Designing a minibinder against a HicB-related protein

The target was a HicB-related protein from Enterobacterales, possibly a single domain of it.

Target sequence: MSKPSAPNTLEIAGQPAVISYVSELGAFRGKFLGLAGYCDFVSDSIQGLKKEGVISLREYLDDCSAAGIEPYTK

Starting binder sequence: SEAELARAVRRNLRAFAEGRLGLSPEQFVRYFASRYNVDRDDARELLEEVEELKEEGEFTTERIEEVLERKGREHEGFFRRIFRALEALQ

Co-folded model of the target and the binder:
């Protein structure tokens, strides 16, 4: 038995993220894996999503550092 | 925590207001309302307040957080609805 692979996982700034297209919205969503907190991002294009993902992760890590919060699971 | 949620909301609002997402205001309202399980009218009102900060030259992390803090006080269940929606996705 084999599972179908999750079709849209990308590595962004060294962190894996699940990507999906939401046709009703006309946009792509991304959600980083392995983070303890909220770091979802969105864009109208895959290239834009990758760029936004880099920024979103940096801001998330900066926010966690400033707050003294562990940013990753485990 | 509500503080972590508020920071995530602020990051999304900033990304939109800075023109990084390529979304129209209505597309972002739909994303925000769906993502956080809030009424579109509440999401639109919040976006309008953030856009006013941008037009006034006061588009800073501090000011955006002040808007969110006020919204949380004025709409007592606002962040609780967002928090519960995120818990349901866990």
């Amino acid at each position: 038995m084999s599972k179908p692979s999750a079709p849209n996982t990308l590595e962004i700034a060294g962190q894996p993220a699940v990507i999906s297209y939401v046709s009703e919205l006309g946009a792509f969503r991304g959600k980083f894996l392995g983070l303890a907190g909220y770091c979802d991002f969105v864009s109208d294009s895959i290239q834009g999503l990758k760029k936004e993902g880099v920024i979103s992760l940096r801001e998330y890590l900066d926010d966690c550092s400033a707050a003294g919060i562990e940013p990753y699971t485990k | 925590s509500e503080a972590e949620l508020a920071r995530a909301v602020r990051r999304n609002l900033r990304a939109f207001a800075e023109g990084r997402l390529g979304l129209s205001p209505e597309q972002f309202v739909r994303y925000f309302a769906s993502r956080y399980n809030v009424d579109r009218d509440d999401a639109r009102e919040l976006l309008e307040e953030v856009e006013e900060l941008k037009e006034e030259g006061e588009f800073t992390t501090e000011r955006i957080e002040e808007v969110l803090e006020r919204k949380g006080r004025e709409h007592e269940g606002f962040f609780r609805r967002i928090f519960r929606a995120l818990e349901a996705l866990q």

All structures and binding changes here were computed by a structure prediction model, and none was measured.

1. The first mutant combined Q27K, Y31F and Y36F. Binder Q27 had hydrogen-bonded to the backbone of target L25, Y31 had rested against target L25, R29 and V42, and Y36 had no stable contact. The model expected binding to fall sharply. The binder adopted another pose, with K27 bonded to the backbone of target D40 and F31 against target L25, A27, V42 and S43. No single substitution could be blamed, and the starting sequence remained the working design.

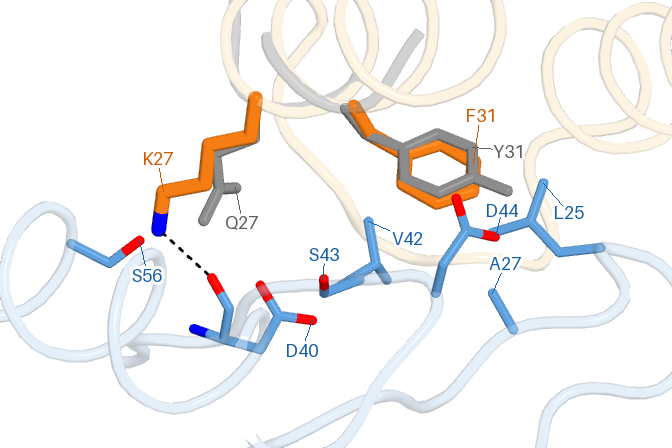
Y31F and Q27K near target L25, D40 and V42, with the old binder overlaid on the new pose, old side chains gray, new ones orange and target residues blue. Each close-up shows one of several predicted models, with close polar atoms joined by dashes; the text goes by what most predictions agree on, which may be fewer bonds.

2. Next came P25K, Q27K and L89F. Of the old residues, only Q27 had a steady partner, the backbone of target L25. Together the substitutions seemed to favor complex formation, and this mutant became the working design. K27 kept the backbone bond, F89 reached target R29, and binder E87 gained a hydrogen bond to target Y38. An aromatic ring can lie favorably against arginine, so F89 was a plausible contributor, though it was not tested alone.

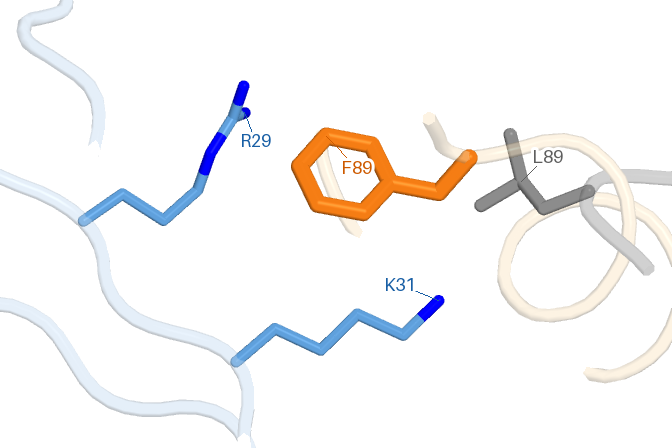
L89F beside target R29 and K31.

3. A8L, R11Q and Y31L were introduced together. A8 had grazed target Y38, and Y31 had lain against target L25, R29 and V42. Binder R11 had bonded to the Y38 backbone, leaned on E59 and Y60, and formed a salt bridge with D63. Predicted binding was greatly weakened, and the mutant was dropped. The model could not place it reliably, so losing the charge and reach of R11, or the ring of Y31, were only candidate causes.

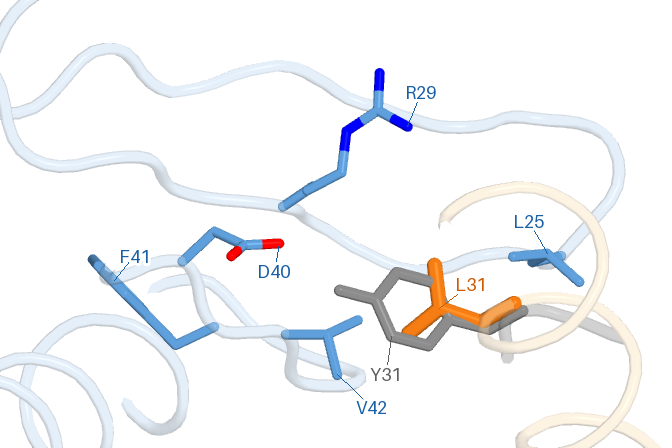
Y31L near target L25, R29 and V42, with the mutant overlaid on the earlier pose.

4. This mutant carried L5M, R14F and L21M. L5 had contacted target Y38, and R14 had brushed target E59. L21 had nestled against target V42 and E52, with backbone hydrogen bonds involving S43 and D44. The complex was predicted to form less readily, and the substitutions were not kept. M5 only skimmed Y38, F14 found no partner, and M21 retained just V42 and D44. Binder L23 also lost its contacts, suggesting that the loop sat less snugly.

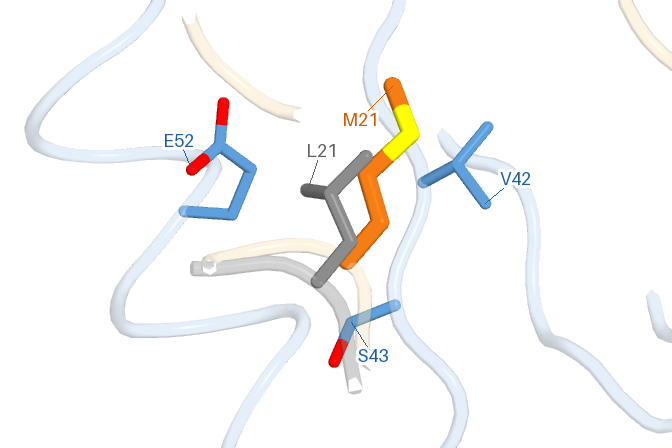
L21M beside target V42, S43 and E52.

5. E4M, R30L and Y31F followed. E4 had lightly touched target A36, G37 and Y38, R30 had contacted target L25 and bonded to the E24 backbone, and Y31 had covered target L25, R29 and V42. The modelled grip neither tightened nor loosened, so the working design stood. M4 met target I69, L30 lost the backbone bond, and F31 kept L25 and V42. A new hydrophobic contact may have offset the losses.

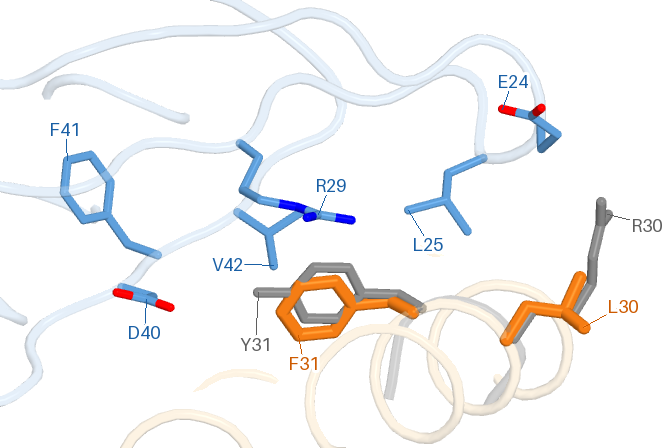
Y31F and R30L near target E24, L25, R29 and V42.

6. Y31F was then made alone, removing the hydroxyl from the ring that lay against target L25, R29 and V42. The model expected binding to fall steeply, and the mutant was discarded. As in mutant 1, the pose changed, and F31 left R29 while adding target A27 and S43. Tyrosine probably helped to settle the original pose. It was not indispensable, however, since mutant 5 had tolerated F31 for reasons the contacts did not reveal.

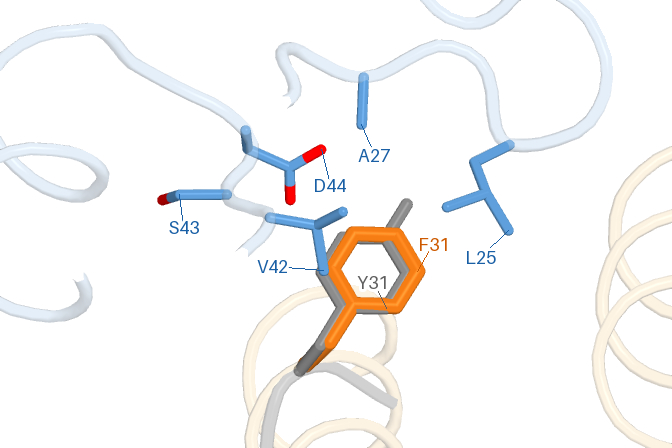
Y31F near target L25, A27, V42 and S43, with the old binder overlaid on the new pose.

7. R20M, L21Y and L86Y were combined. R20 had formed a salt bridge with target E52 and touched I55, L21 had sat at target V42, S43, D44 and E52, and L86 had contacted target Y38. The set seemed to strongly disfavor complex formation and was abandoned. No dependable pose emerged. Methionine could not replace the salt bridge, and either tyrosine might have been too bulky, but these effects could not be separated.

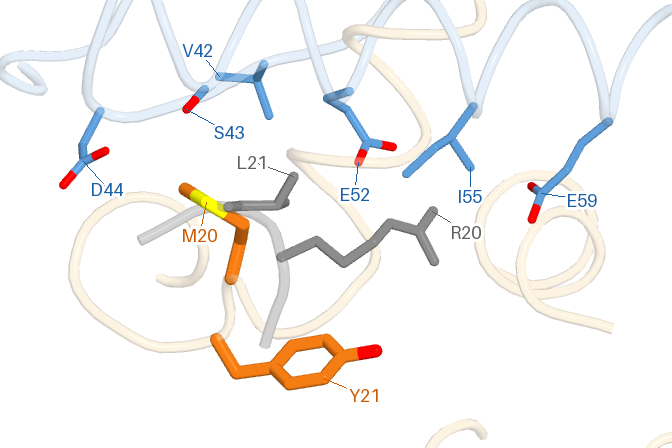
R20M and L21Y near target V42, E52 and I55, with the mutant overlaid on the earlier pose.

8. This mutant made E4R, R10I and F89L. E4 had skimmed target A36, G37 and Y38, R10 had paired with target D63, and F89 had rested on target R29. Predicted binding was much weakened, so the working design was retained. R4 bonded to the A36 backbone and reached target I69, but I10 and L89 had no lasting partners, and binder L86 and E87 lost Y38. The missing salt bridge and C-terminal contacts probably outweighed what R4 added.

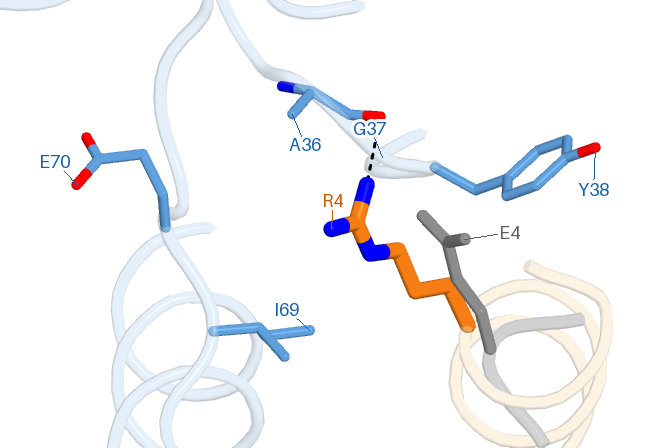
E4R near target A36, G37, Y38 and I69.

9. L21T shortened the binder residue that touched target V42 and E52 and made backbone bonds involving S43 and D44. The complex was expected to form about as readily, and leucine stayed. T21 preserved the V42 contact and the D44 bond, while binder R20 leaned further onto E52. Because the D44 bond joined two backbones, it apparently did not require leucine.

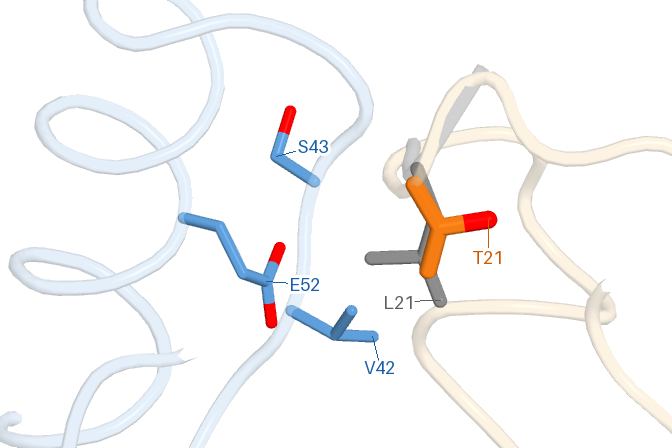
L21T beside target V42, S43 and E52.

10. R7F, R11Y and R35Y replaced arginines with aromatic residues. R7 had touched target D63, R11 had engaged target Y38, E59, Y60 and D63, and R35 had formed a salt bridge with target D40. The predicted grip loosened, and the mutant was set aside. In a shifted pose, F7 lay on E59 and Y60, Y11 moved to target F41, E52 and S56, and Y35 met target R29. The rings found partners but evidently did not compensate for the lost charge pairing on this acidic surface.

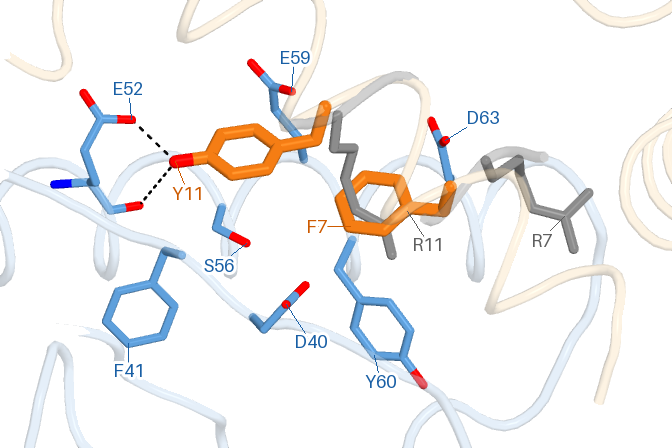
R11Y and R7F near target E52, S56, E59, Y60 and D63.

11. L21N, Y31E and F32V came next. L21 had occupied its site at target V42 to D44 and E52, Y31 had covered target L25, R29 and V42, and F32 had no regular contact. The model expected binding to fall, and none was carried forward. N21 kept only V42 and D44. E31 formed a salt bridge with R29 but lost V42, while binder R35 came close to the similarly charged R29. An added salt bridge thus did not guarantee a better prediction.

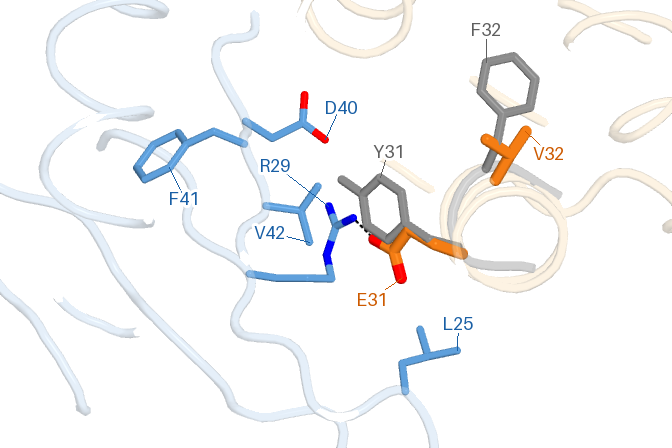
Y31E and F32V near target L25, R29 and V42.

12. R14K, F59L and F83R altered marginal positions. Binder R14 had brushed target E59, F83 had brushed target Y38, and F59 had no consistent contact. The combination seemed to favor complex formation and became the working design. The new residues touched the target as little as the old ones, and binder E87 lost its bond to Y38, so the contacts did not explain the gain.

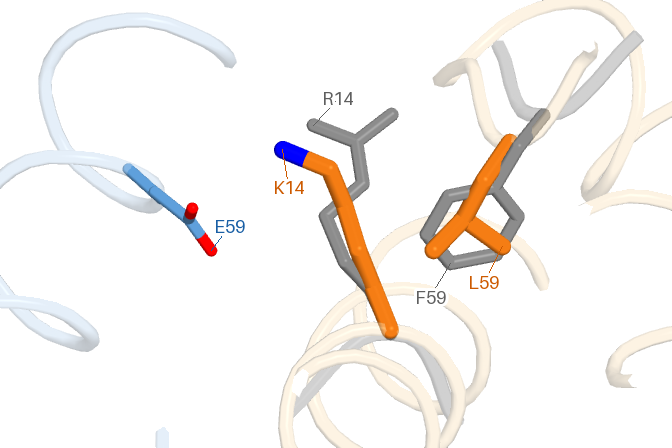
R14K and F59L, with target E59.

13. R35N changed a residue that had paired with target D40 while lying near the positive charge of target R29. Predicted binding improved, and the substitution joined the working design. N35 hydrogen-bonded to both R29 and D40, and binder N12 and Y36 gained bonds to D40. A neutral amide can both donate and accept hydrogen bonds, so it probably served the oppositely charged pair without the repulsion that arginine brought.

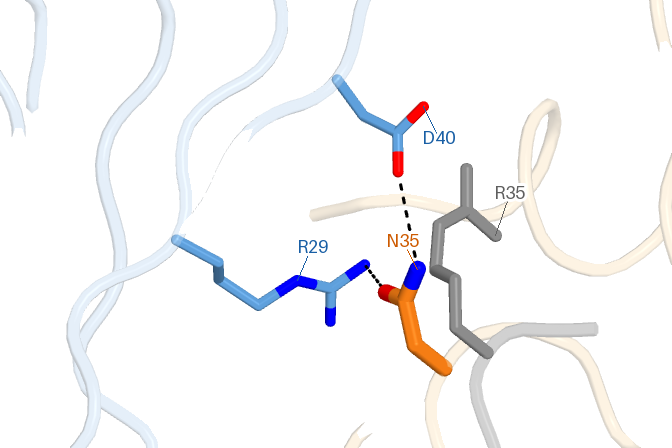
R35N with target R29 and D40.

14. N12Q lengthened an amide that had bonded to both the side chain and the backbone of target D40. The complex was predicted to form about as readily, and N12 was kept. Q12 preserved the side-chain bond alone, suggesting that the backbone bond was dispensable here.

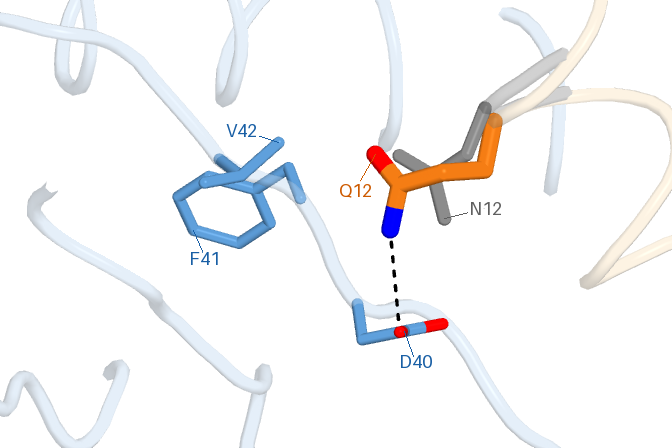
N12Q near target D40, F41 and V42.

15. E87L replaced a glutamate that, in the current working design, again hydrogen-bonded to target Y38. The modelled grip was essentially the same, and E87 stayed. L87 only grazed target K31 and Y38, while binder E4 gained contact with Y38. The bond had already come and gone between designs and probably contributed little.

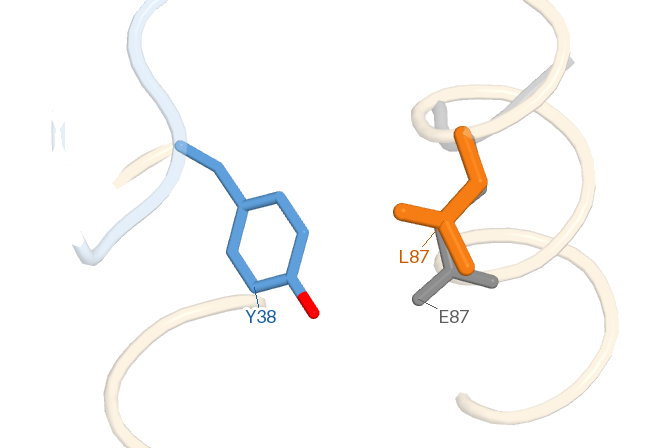
E87L beside target Y38.

16. K27Q restored the starting residue where lysine now only brushed target L25. The model expected binding to hold, and the working design kept K27. Q27 regained the bond to the L25 backbone without evident benefit, which hinted that the gain in mutant 2 had come from its other substitutions.

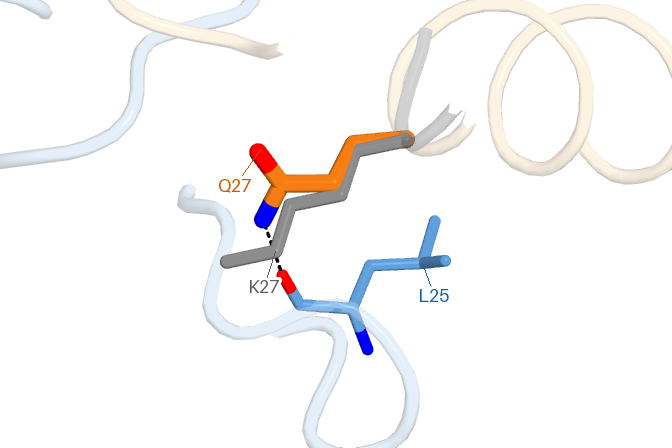
K27Q beside target L25.

17. R30Q removed the charge from a residue resting against target L25. It seemed to leave complex formation unaffected and was not adopted. Q30 made the same contact, which presumably needed only the side chain's carbon atoms.

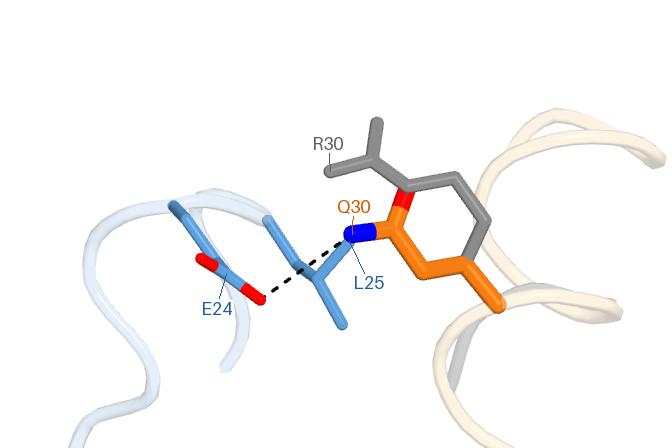
R30Q near target E24 and L25.

18. K27I, R83F and F89Q were made together. K27 and R83 had grazed target L25 and Y38, respectively, while F89 had spread across target V18, R29, G30 and K31. Predicted binding was weakened, and the mutant was dropped. I27 settled against L25, but F83 and Q89 had no stable partners, and binder N12, Y31 and Y36 each lost some contact with D40 or R29. As in mutant 8, losing F89 was a likely but unisolated cause.

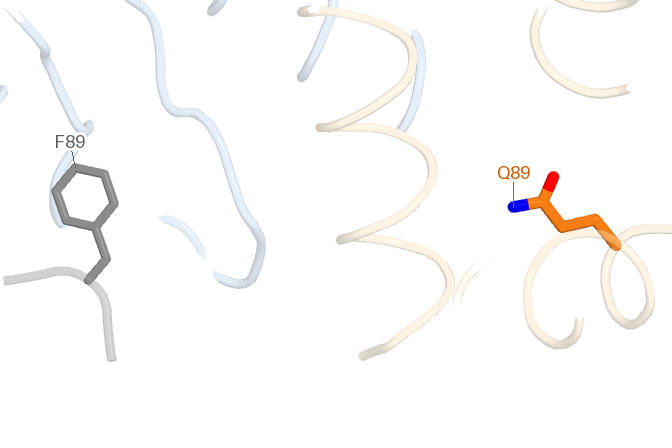
F89Q with the old binder overlaid on the new pose and no target residue close enough to draw.

The best design was mutant 13, which carried R14K, P25K, Q27K, R35N, F59L, F83R and L89F. It had a confidently modelled interface and was predicted to bind far better than the starting binder.

Final sequence: SEAELARAVRRNLKAFAEGRLGLSKEKFVRYFASNYNVDRDDARELLEEVEELKEEGELTTERIEEVLERKGREHEGFFRRIRRALEAFQ

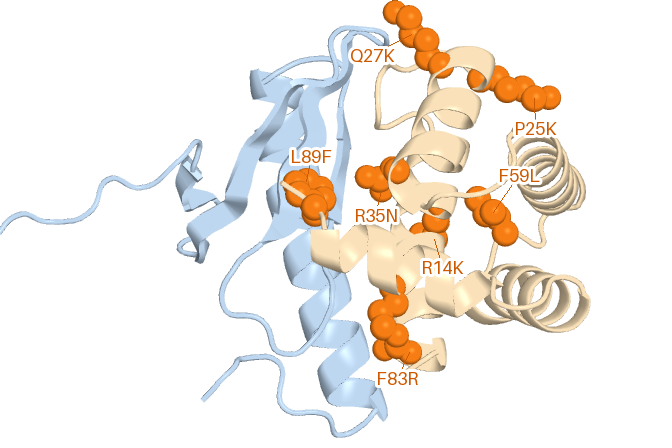
The final complex, with the target pale blue, the binder pale orange and side chains that differ from the start shown as orange spheres.

The predictions favored a binder that met the target's acidic helix with positive charge: R10 and R11 at D63, and R20 at E52. At the target's R29 and D40 pair, they preferred neutral hydrogen-bonding groups, chiefly N35, supported by N12 and Y36. They also favored tyrosine at binder position 31, over target L25, R29 and V42, and phenylalanine at 89, over target V18 and R29 to K31. Binder L5, A8 and L86 supplied nonpolar contact with target Y38. Support for N35 and Y31 came from single substitutions, whereas that for the arginines and F89 came only from combined ones.

Binder position 21 accepted leucine or threonine, with its backbone bonded to target D44, and positions 12, 27, 30 and 87 tolerated the single substitutions tried. The predictions argued against placing a positive charge beside target R29, stripping the arginines that faced D63 and E52, removing the ring at 89, or altering Y31, where even the loss of a hydroxyl could change the pose.